Researcher: The target is a hydrogenase-2 component protein from Gammaproteobacteria.

Target sequence: MPDFVNGFQHNPAAQLETAFQAIAEREMQSLPFFQPQIPVSACGFQLFEHQWIGCMLTPWMLSLLVLPGPDQCWLRRTVGESLGLSLPCGDIRFTVGYVDGCGQYLASSLMSPLNKTLTAESMLSLAEQTVRMALSLPVVDGNMPASRGRRAFFHLS

Starting minibinder sequence: MSEKIIADSPEEFKKRLKEFLKKYGINNYDEESVEKIFIDKEKGRIAIPIKGYISKDFIDQVKEAFKNSDWDISYKEDPGGAYSGFLVLKQ

Co-folded model of the target and the binder:
Amino acid sequence: MPDFVNGFQHNPAAQLETAFQAIAEREMQSLPFFQPQIPVSACGFQLFEHQWIGCMLTPWMLSLLVLPGPDQCWLRRTVGESLGLSLPCGDIRFTVGYVDGCGQYLASSLMSPLNKTLTAESMLSLAEQTVRMALSLPVVDGNMPASRGRRAFFHLS
Amino acid sequence: MSEKIIADSPEEFKKRLKEFLKKYGINNYDEESVEKIFIDKEKGRIAIPIKGYISKDFIDQVKEAFKNSDWDISYKEDPGGAYSGFLVLKQ
Repeated sequence: MPDFVNGFQHNPAAQLETAFQAIAEREMQSLPFFQPQIPVSACGFQLFEHQWIGCMLTPWMLSLLVLPGPDQCWLRRTVGESLGLSLPCGDIRFTVGYVDGCGQYLASSLMSPLNKTLTAESMLSLAEQTVRMALSLPVVDGNMPASRGRRAFFHLS
Repeated sequence: MSEKIIADSPEEFKKRLKEFLKKYGINNYDEESVEKIFIDKEKGRIAIPIKGYISKDFIDQVKEAFKNSDWDISYKEDPGGAYSGFLVLKQ
């Protein structure tokens, strides 16, 4: 049983789409608010301070996800555990999640259930915009430390 | 079949569901989540969003309580992080 989770050397978007597509097909179609016309799409995934961050759009939810970067090794945590992270936009609370095929990640729910009046195109655009906004600095001087490879990406309580 | 939840309206259904869950000691859920019950009447689907930890024993108790009903019970984890999961009732 490993106490740590190794990071993704490459953009996890394709792996996330495969994993969440399987969940959508096998588990979530029974939800009364499942919208089959909304695609499973991993949007705007990019490296930020050695972590992968982007939005996951599915037929039932939109969430901001954080996954370990190429040089990272995360402490394995209990699924459902809550963590606070400092992003350029401010402090955001995340929940530890897990899916077969991608392993452990952090999720912050943006919309669940999805707004029925929005099209798939609008949802995809919103997802991309949200990643850009999450990584934007609205504050006085929110520069992050320049130390790479040795900085733990997490905060608690 | 020993027990059915029969109601003339969505609000009466929620009331009877709450009474049923209370009767069987099923209380590991957010009470506001029952107020946010999602219903697809056409397909006979109900989802109750659950926050917090849900044990297998709790799920088994709910399944046992609905054993002789028209409802098939399952629990679906929410990988998106909005809820721990959904208690799904399917006819």

Modeller: All structures and binding changes here are computed, not measured.

Researcher: What do the binder swaps Ile46Leu, Ala47Gly and Phe86Met do to binding?

Modeller: They sharply weaken predicted binding, leaving no reliable pose. In the starting binder's strands, Ala47 rests on target Pro32, Ile46 grazes it, and Phe86 meets target Leu31 and Phe33. Losing a methyl and a ring may hollow out this nonpolar contact.

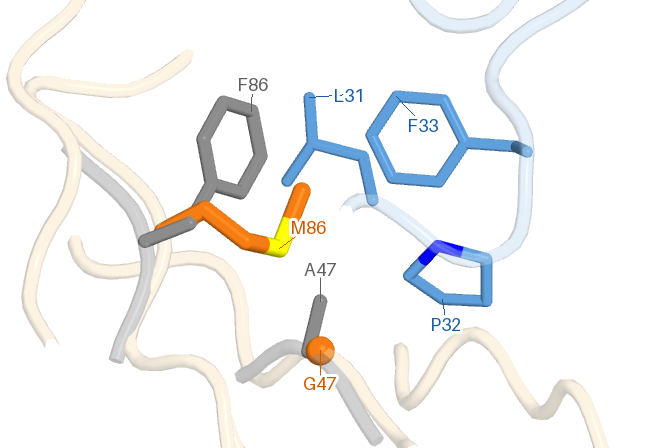
Phe86Met and Ala47Gly overlaid on the earlier pose, with old side chains gray, new ones orange, and target Leu31, Pro32 and Phe33 blue. Only one of the repeated predictions is pictured each time, with dashes for its possible hydrogen bonds; only those that persist from model to model count as bonds in the text.

Researcher: What are Ala47Gly and Phe86His likely to do?

Modeller: Likely diminish binding greatly. Histidine keeps a ring but is more polar, perhaps suiting target Leu31 and Phe33 poorly. The pose is uncertain, and glycine could also be responsible.

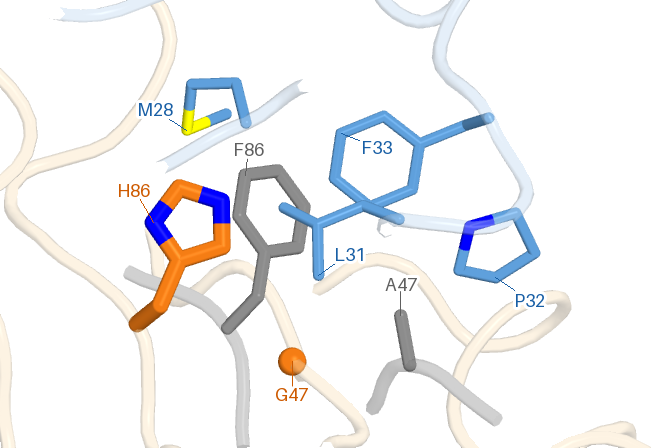
Phe86His and Ala47Gly beside target Met28, Leu31, Pro32 and Phe33.

Researcher: How does Lys76Asn with Tyr83Met stack up against the current lead?

Modeller: Far behind in predicted binding, with no dependable placement. The binder's strand residue Lys76 lies against target Met28 and forms a salt bridge with Glu27, which neutral asparagine cannot do. Its loop residue Tyr83 only brushes target Ser112.

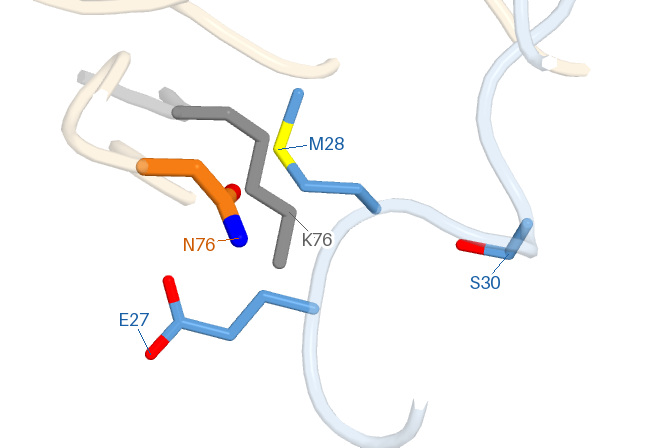
Lys76Asn beside target Glu27, Met28 and Ser30.

Researcher: Would you expect Pro10Ala, Ala47Ser and Ala82Asp to help engagement?

Modeller: No, they are expected to hinder it severely, and no clear pose emerges. Serine may be too polar for target Pro32, while aspartate adds charge where the binder's loop skims target Ser109 and Ser112. The binder's helical Pro10 makes no lasting contact.

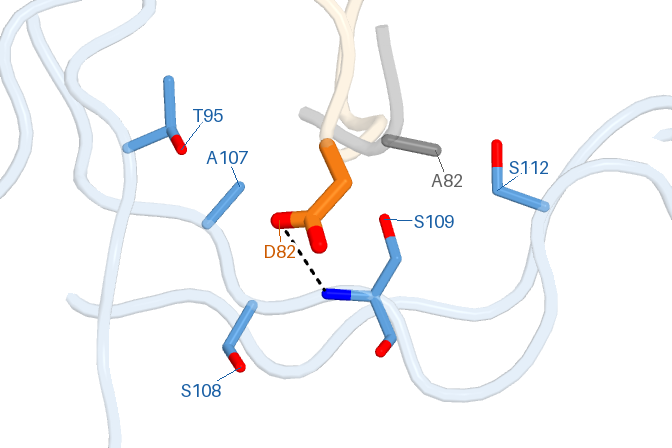
Ala82Asp with target Thr95, Ala107, Ser109 and Ser112.

Researcher: Is the effect of Ile5Leu, Phe38Ile and Pro49Leu on affinity positive, negative or null?

Modeller: Positive, by prediction, so this becomes the current lead. On the binder's strands, Ile38 keeps target Pro32 and Phe33 but gives up Pro113, while Leu49 reaches Phe33 and Pro113, where proline had no stable contact. Leucine plausibly fills out this hydrophobic patch, though no swap is isolated. Helical position 5 stays off the interface.

Elsewhere, binder Tyr83 settles against target Ser112 and hydrogen-bonds to its backbone, while binder Asp40 and Asp78 lose target Pro32 and Trp60, respectively.

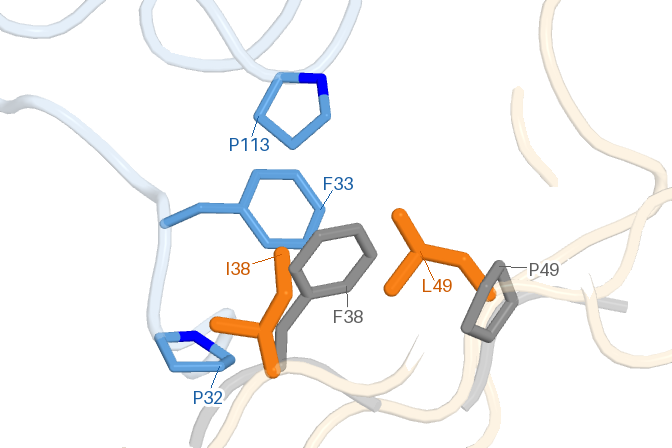
Phe38Ile and Pro49Leu beside target Pro32, Phe33 and Pro113.

Researcher: Are Arg45Phe and Phe86Tyr tolerated without loss of affinity?

Modeller: No, modelled affinity drops steeply, and the pose is unresolved. In the current lead, strand residue Arg45 touches target Ser30, and Phe86 nestles among target Met28, Leu31, Phe33 and Trp60. Burying a hydroxyl there could be costly, as could losing arginine's polar reach.

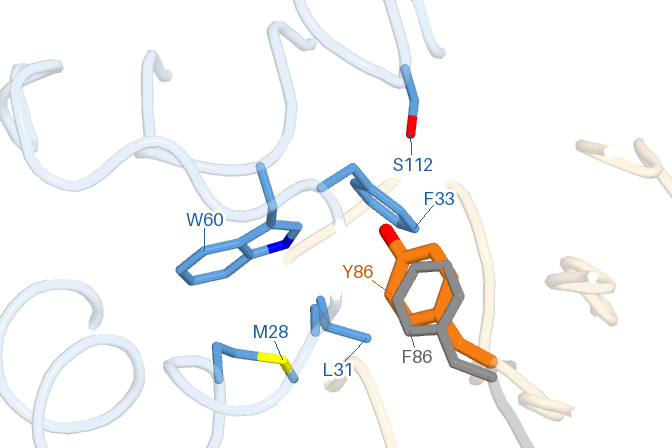
Phe86Tyr with target Met28, Leu31, Phe33 and Trp60.

Researcher: What do Leu49Tyr, Lys76Asp and Phe86Leu do to binding?

Modeller: They greatly weaken computed binding. Without a trustworthy pose, I can only infer that aspartate repels target Glu27, tyrosine crowds target Phe33 and Pro113, or leucine underfills the ring's former site.

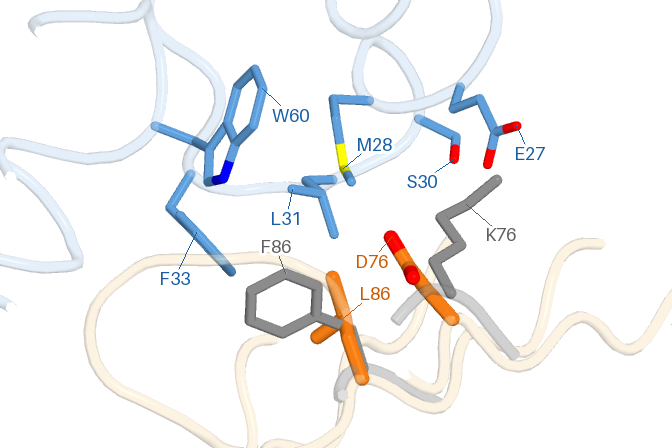
Phe86Leu and Lys76Asp overlaid on the earlier pose, near target Glu27, Met28, Leu31, Phe33 and Trp60.

Researcher: What are Ile38Met, Leu49Ile and Phe86Trp likely to do?

Modeller: Likely diminish binding severely, with no convincing placement. All three replaced residues touch target Phe33. Their replacements remain hydrophobic, suggesting that shape and size matter here too.

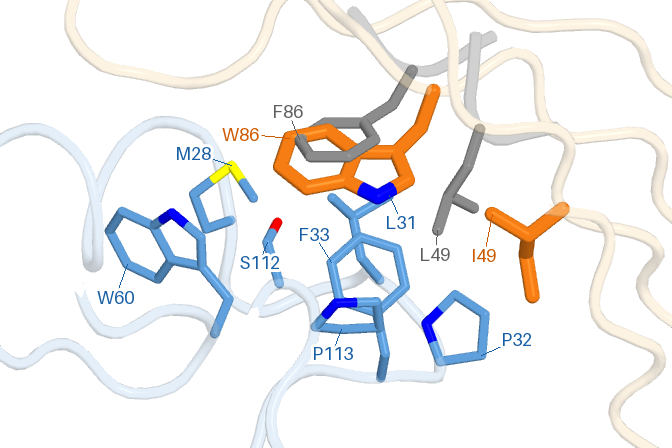
Phe86Trp and Leu49Ile with target Leu31, Phe33, Trp60 and Pro113.

Researcher: How does Ile38Thr with Tyr83Phe compare with the current lead?

Modeller: Far behind in predicted binding, and its pose is unclear. Threonine offers less nonpolar surface for target Pro32 and Phe33, while phenylalanine lacks the hydroxyl that probably bonds to target Ser112's backbone. Either could matter.

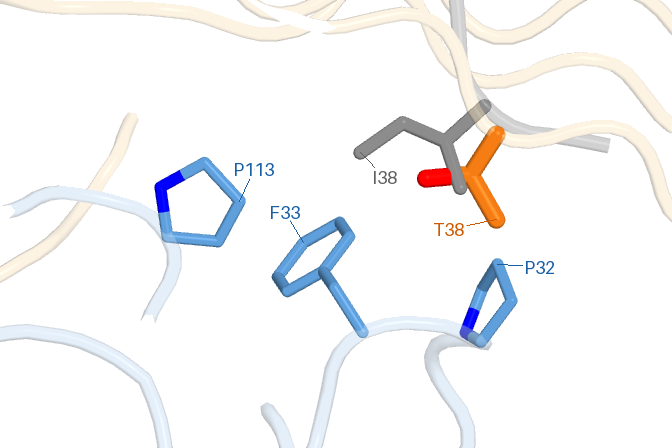
Ile38Thr beside target Pro32, Phe33 and Pro113.

Researcher: Would you expect Leu49Ala, Lys76Thr and Tyr83Val to help?

Modeller: No, I expect them to hinder engagement badly. This round shortens side chains that reach target Phe33 and Pro113, Glu27 and Met28, and Ser112, respectively. Several supports may vanish together, though the new contacts cannot be assigned.

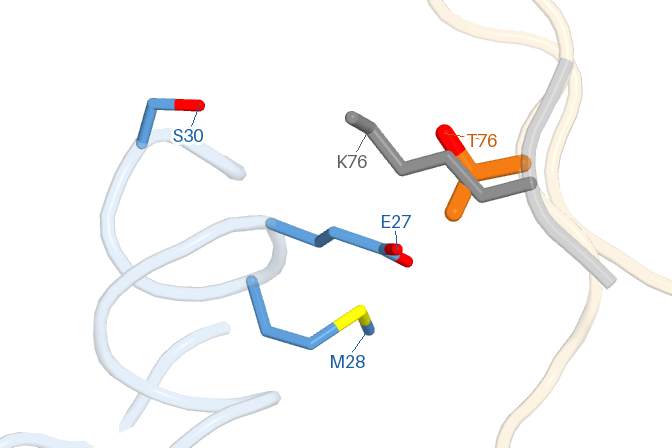
Lys76Thr beside target Glu27, Met28 and Ser30.

Researcher: Is the effect of Leu49Lys and Val88Leu positive, negative or null?

Modeller: Strongly negative for predicted affinity. Binder position 49 trades packing against target Phe33 and Pro113 for hydrogen bonds to Ser112, and strand position 88 moves from target Ser30 to Leu31. The binder shifts, gaining some contacts, but its Pro79 loses target Phe20 and Tyr105. The new bonds apparently cannot repay the lost packing.

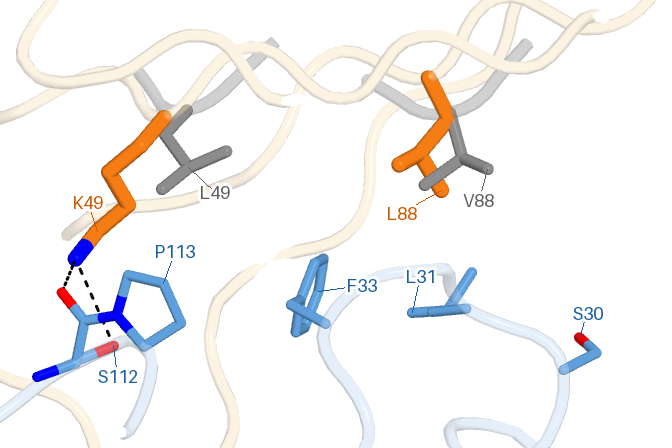
Leu49Lys and Val88Leu with target Ser30, Leu31, Phe33, Ser112 and Pro113.

Researcher: Are Phe13Gln and Glu77Lys tolerated without loss of affinity?

Modeller: Yes, and predicted affinity even improves, so both join the current lead. The binder's helical position 13 has no persistent target contact before or after, and strand position 77 still only grazes target Met28, so their contacts don't explain the gain.

Elsewhere, binder Arg45 reaches target Pro32, and binder Asp78 regains its hydrogen bond to target Trp60. Binder Lys76 and Tyr83 lose their bonds to the target backbone.

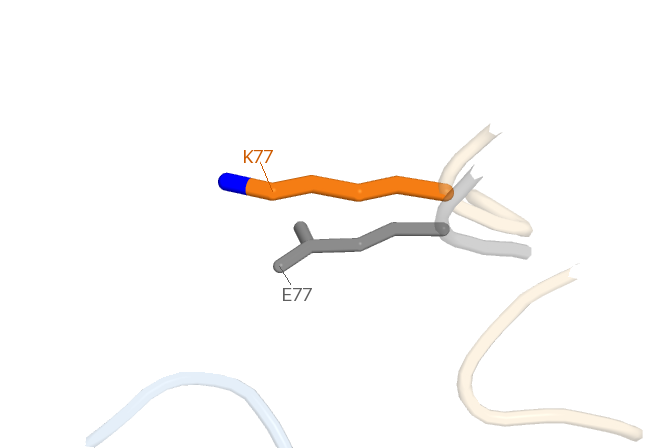
Glu77Lys, with no target residue near enough to draw.

Researcher: What do Leu49Met, Gly80Leu and Val88Arg do to binding?

Modeller: They weaken modelled binding greatly. Binder loop position 80 exchanges a backbone hydrogen bond to target Ser63 for packing against Phe20 and Met61. Methionine touches target Phe33 instead of Pro113, and arginine hydrogen-bonds to target Ser30 and meets Leu31. The binder shifts, perhaps from added bulk: its Lys76 and Phe86 leave target Met28, and its Asp78 loses target Trp60.

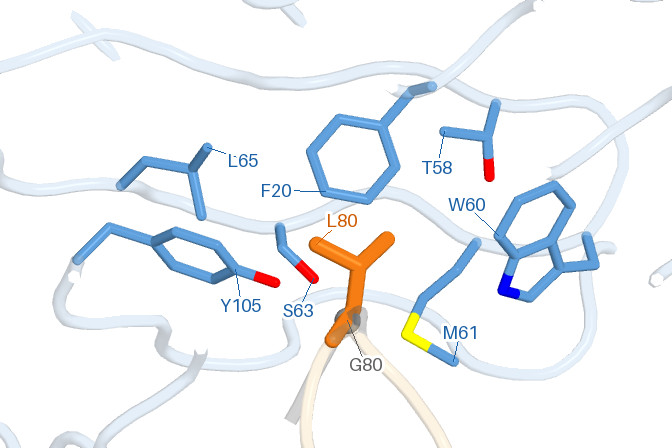
Gly80Leu with target Phe20, Trp60, Met61 and Ser63.

Researcher: What are Arg45Met and Leu49Glu likely to do?

Modeller: Likely diminish binding sharply, leaving no credible pose. Binder Arg45 lies against target Ser30 and Pro32 and hydrogen-bonds to Gln29's backbone, a bond methionine's side chain cannot donate. Glutamate probably suits nonpolar target Pro113 poorly.

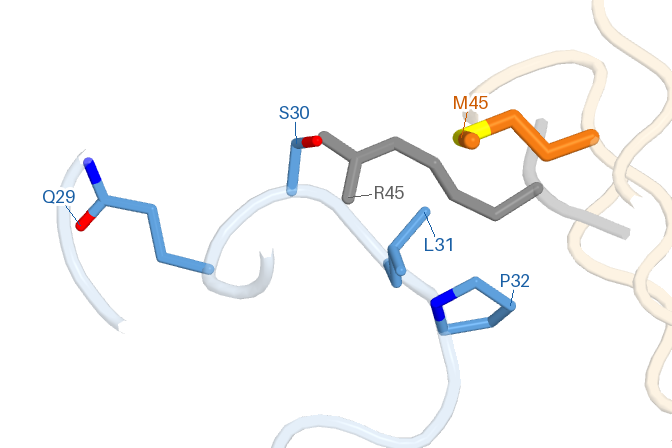
Arg45Met beside target Gln29, Ser30, Leu31 and Pro32.

Researcher: How do Asp40Met, Ala47Val and Pro79Ile stack up against the current lead?

Modeller: Far behind in computed binding, with uncertain placement. The binder's strand residues Asp40 and Ala47 both touch target Pro32, which valine might crowd. Its Pro79 fits against target Phe20, Ile23 and Trp60, with a backbone hydrogen bond to Tyr105. Isoleucine may lose the loop shape that proline imposes.

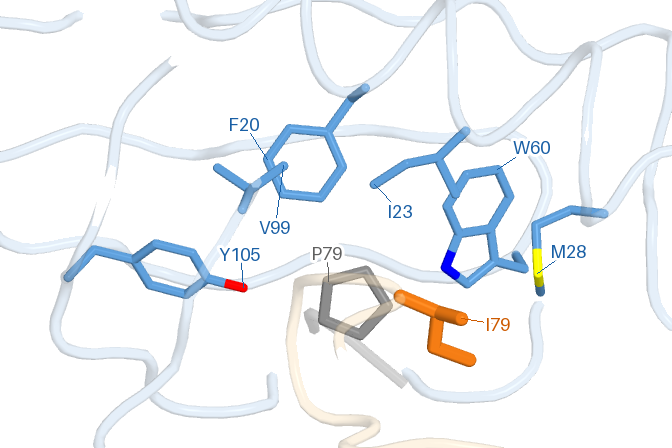
Pro79Ile with target Phe20, Ile23, Trp60 and Tyr105.

Researcher: Which design is best overall?

Modeller: The one carrying Ile5Leu, Phe13Gln, Phe38Ile, Pro49Leu and Glu77Lys. It is predicted to bind far better than the start, with a confidently modelled interface.

Final sequence: MSEKLIADSPEEQKKRLKEFLKKYGINNYDEESVEKIIIDKEKGRIAILIKGYISKDFIDQVKEAFKNSDWDISYKKDPGGAYSGFLVLKQ

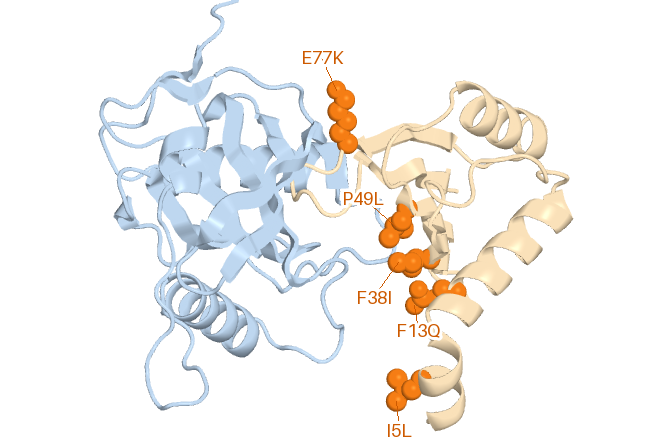
The final complex, with the target pale blue, the binder pale orange and side chains changed from the start as orange spheres.

Researcher: What does this target want from a binder?

Modeller: The predictions favor closely fitted nonpolar side chains around target Leu31, Pro32, Phe33 and Pro113, supplied by binder Ile38, small Ala47, Leu49 and aromatic Phe86. They also favor a compact binder loop, with Asp78 bonding to target Trp60, Pro79 against target Phe20 and Ile23, and Gly80 bonding to target Ser63. Long, positive binder residues suit the polar contacts: Lys76 for target Glu27 and Arg45 for target Gln29's backbone. Binder Tyr83 and Val88 add packing against target Ser112 and Ser30.

Because the swaps come in groups, individual preferences remain inferences. On the binder, the predictions favor avoiding charge at 49, bulk at 80, loss of the positive charge at 76, and replacements for Ala47, Pro79 or Phe86, even hydrophobic ones.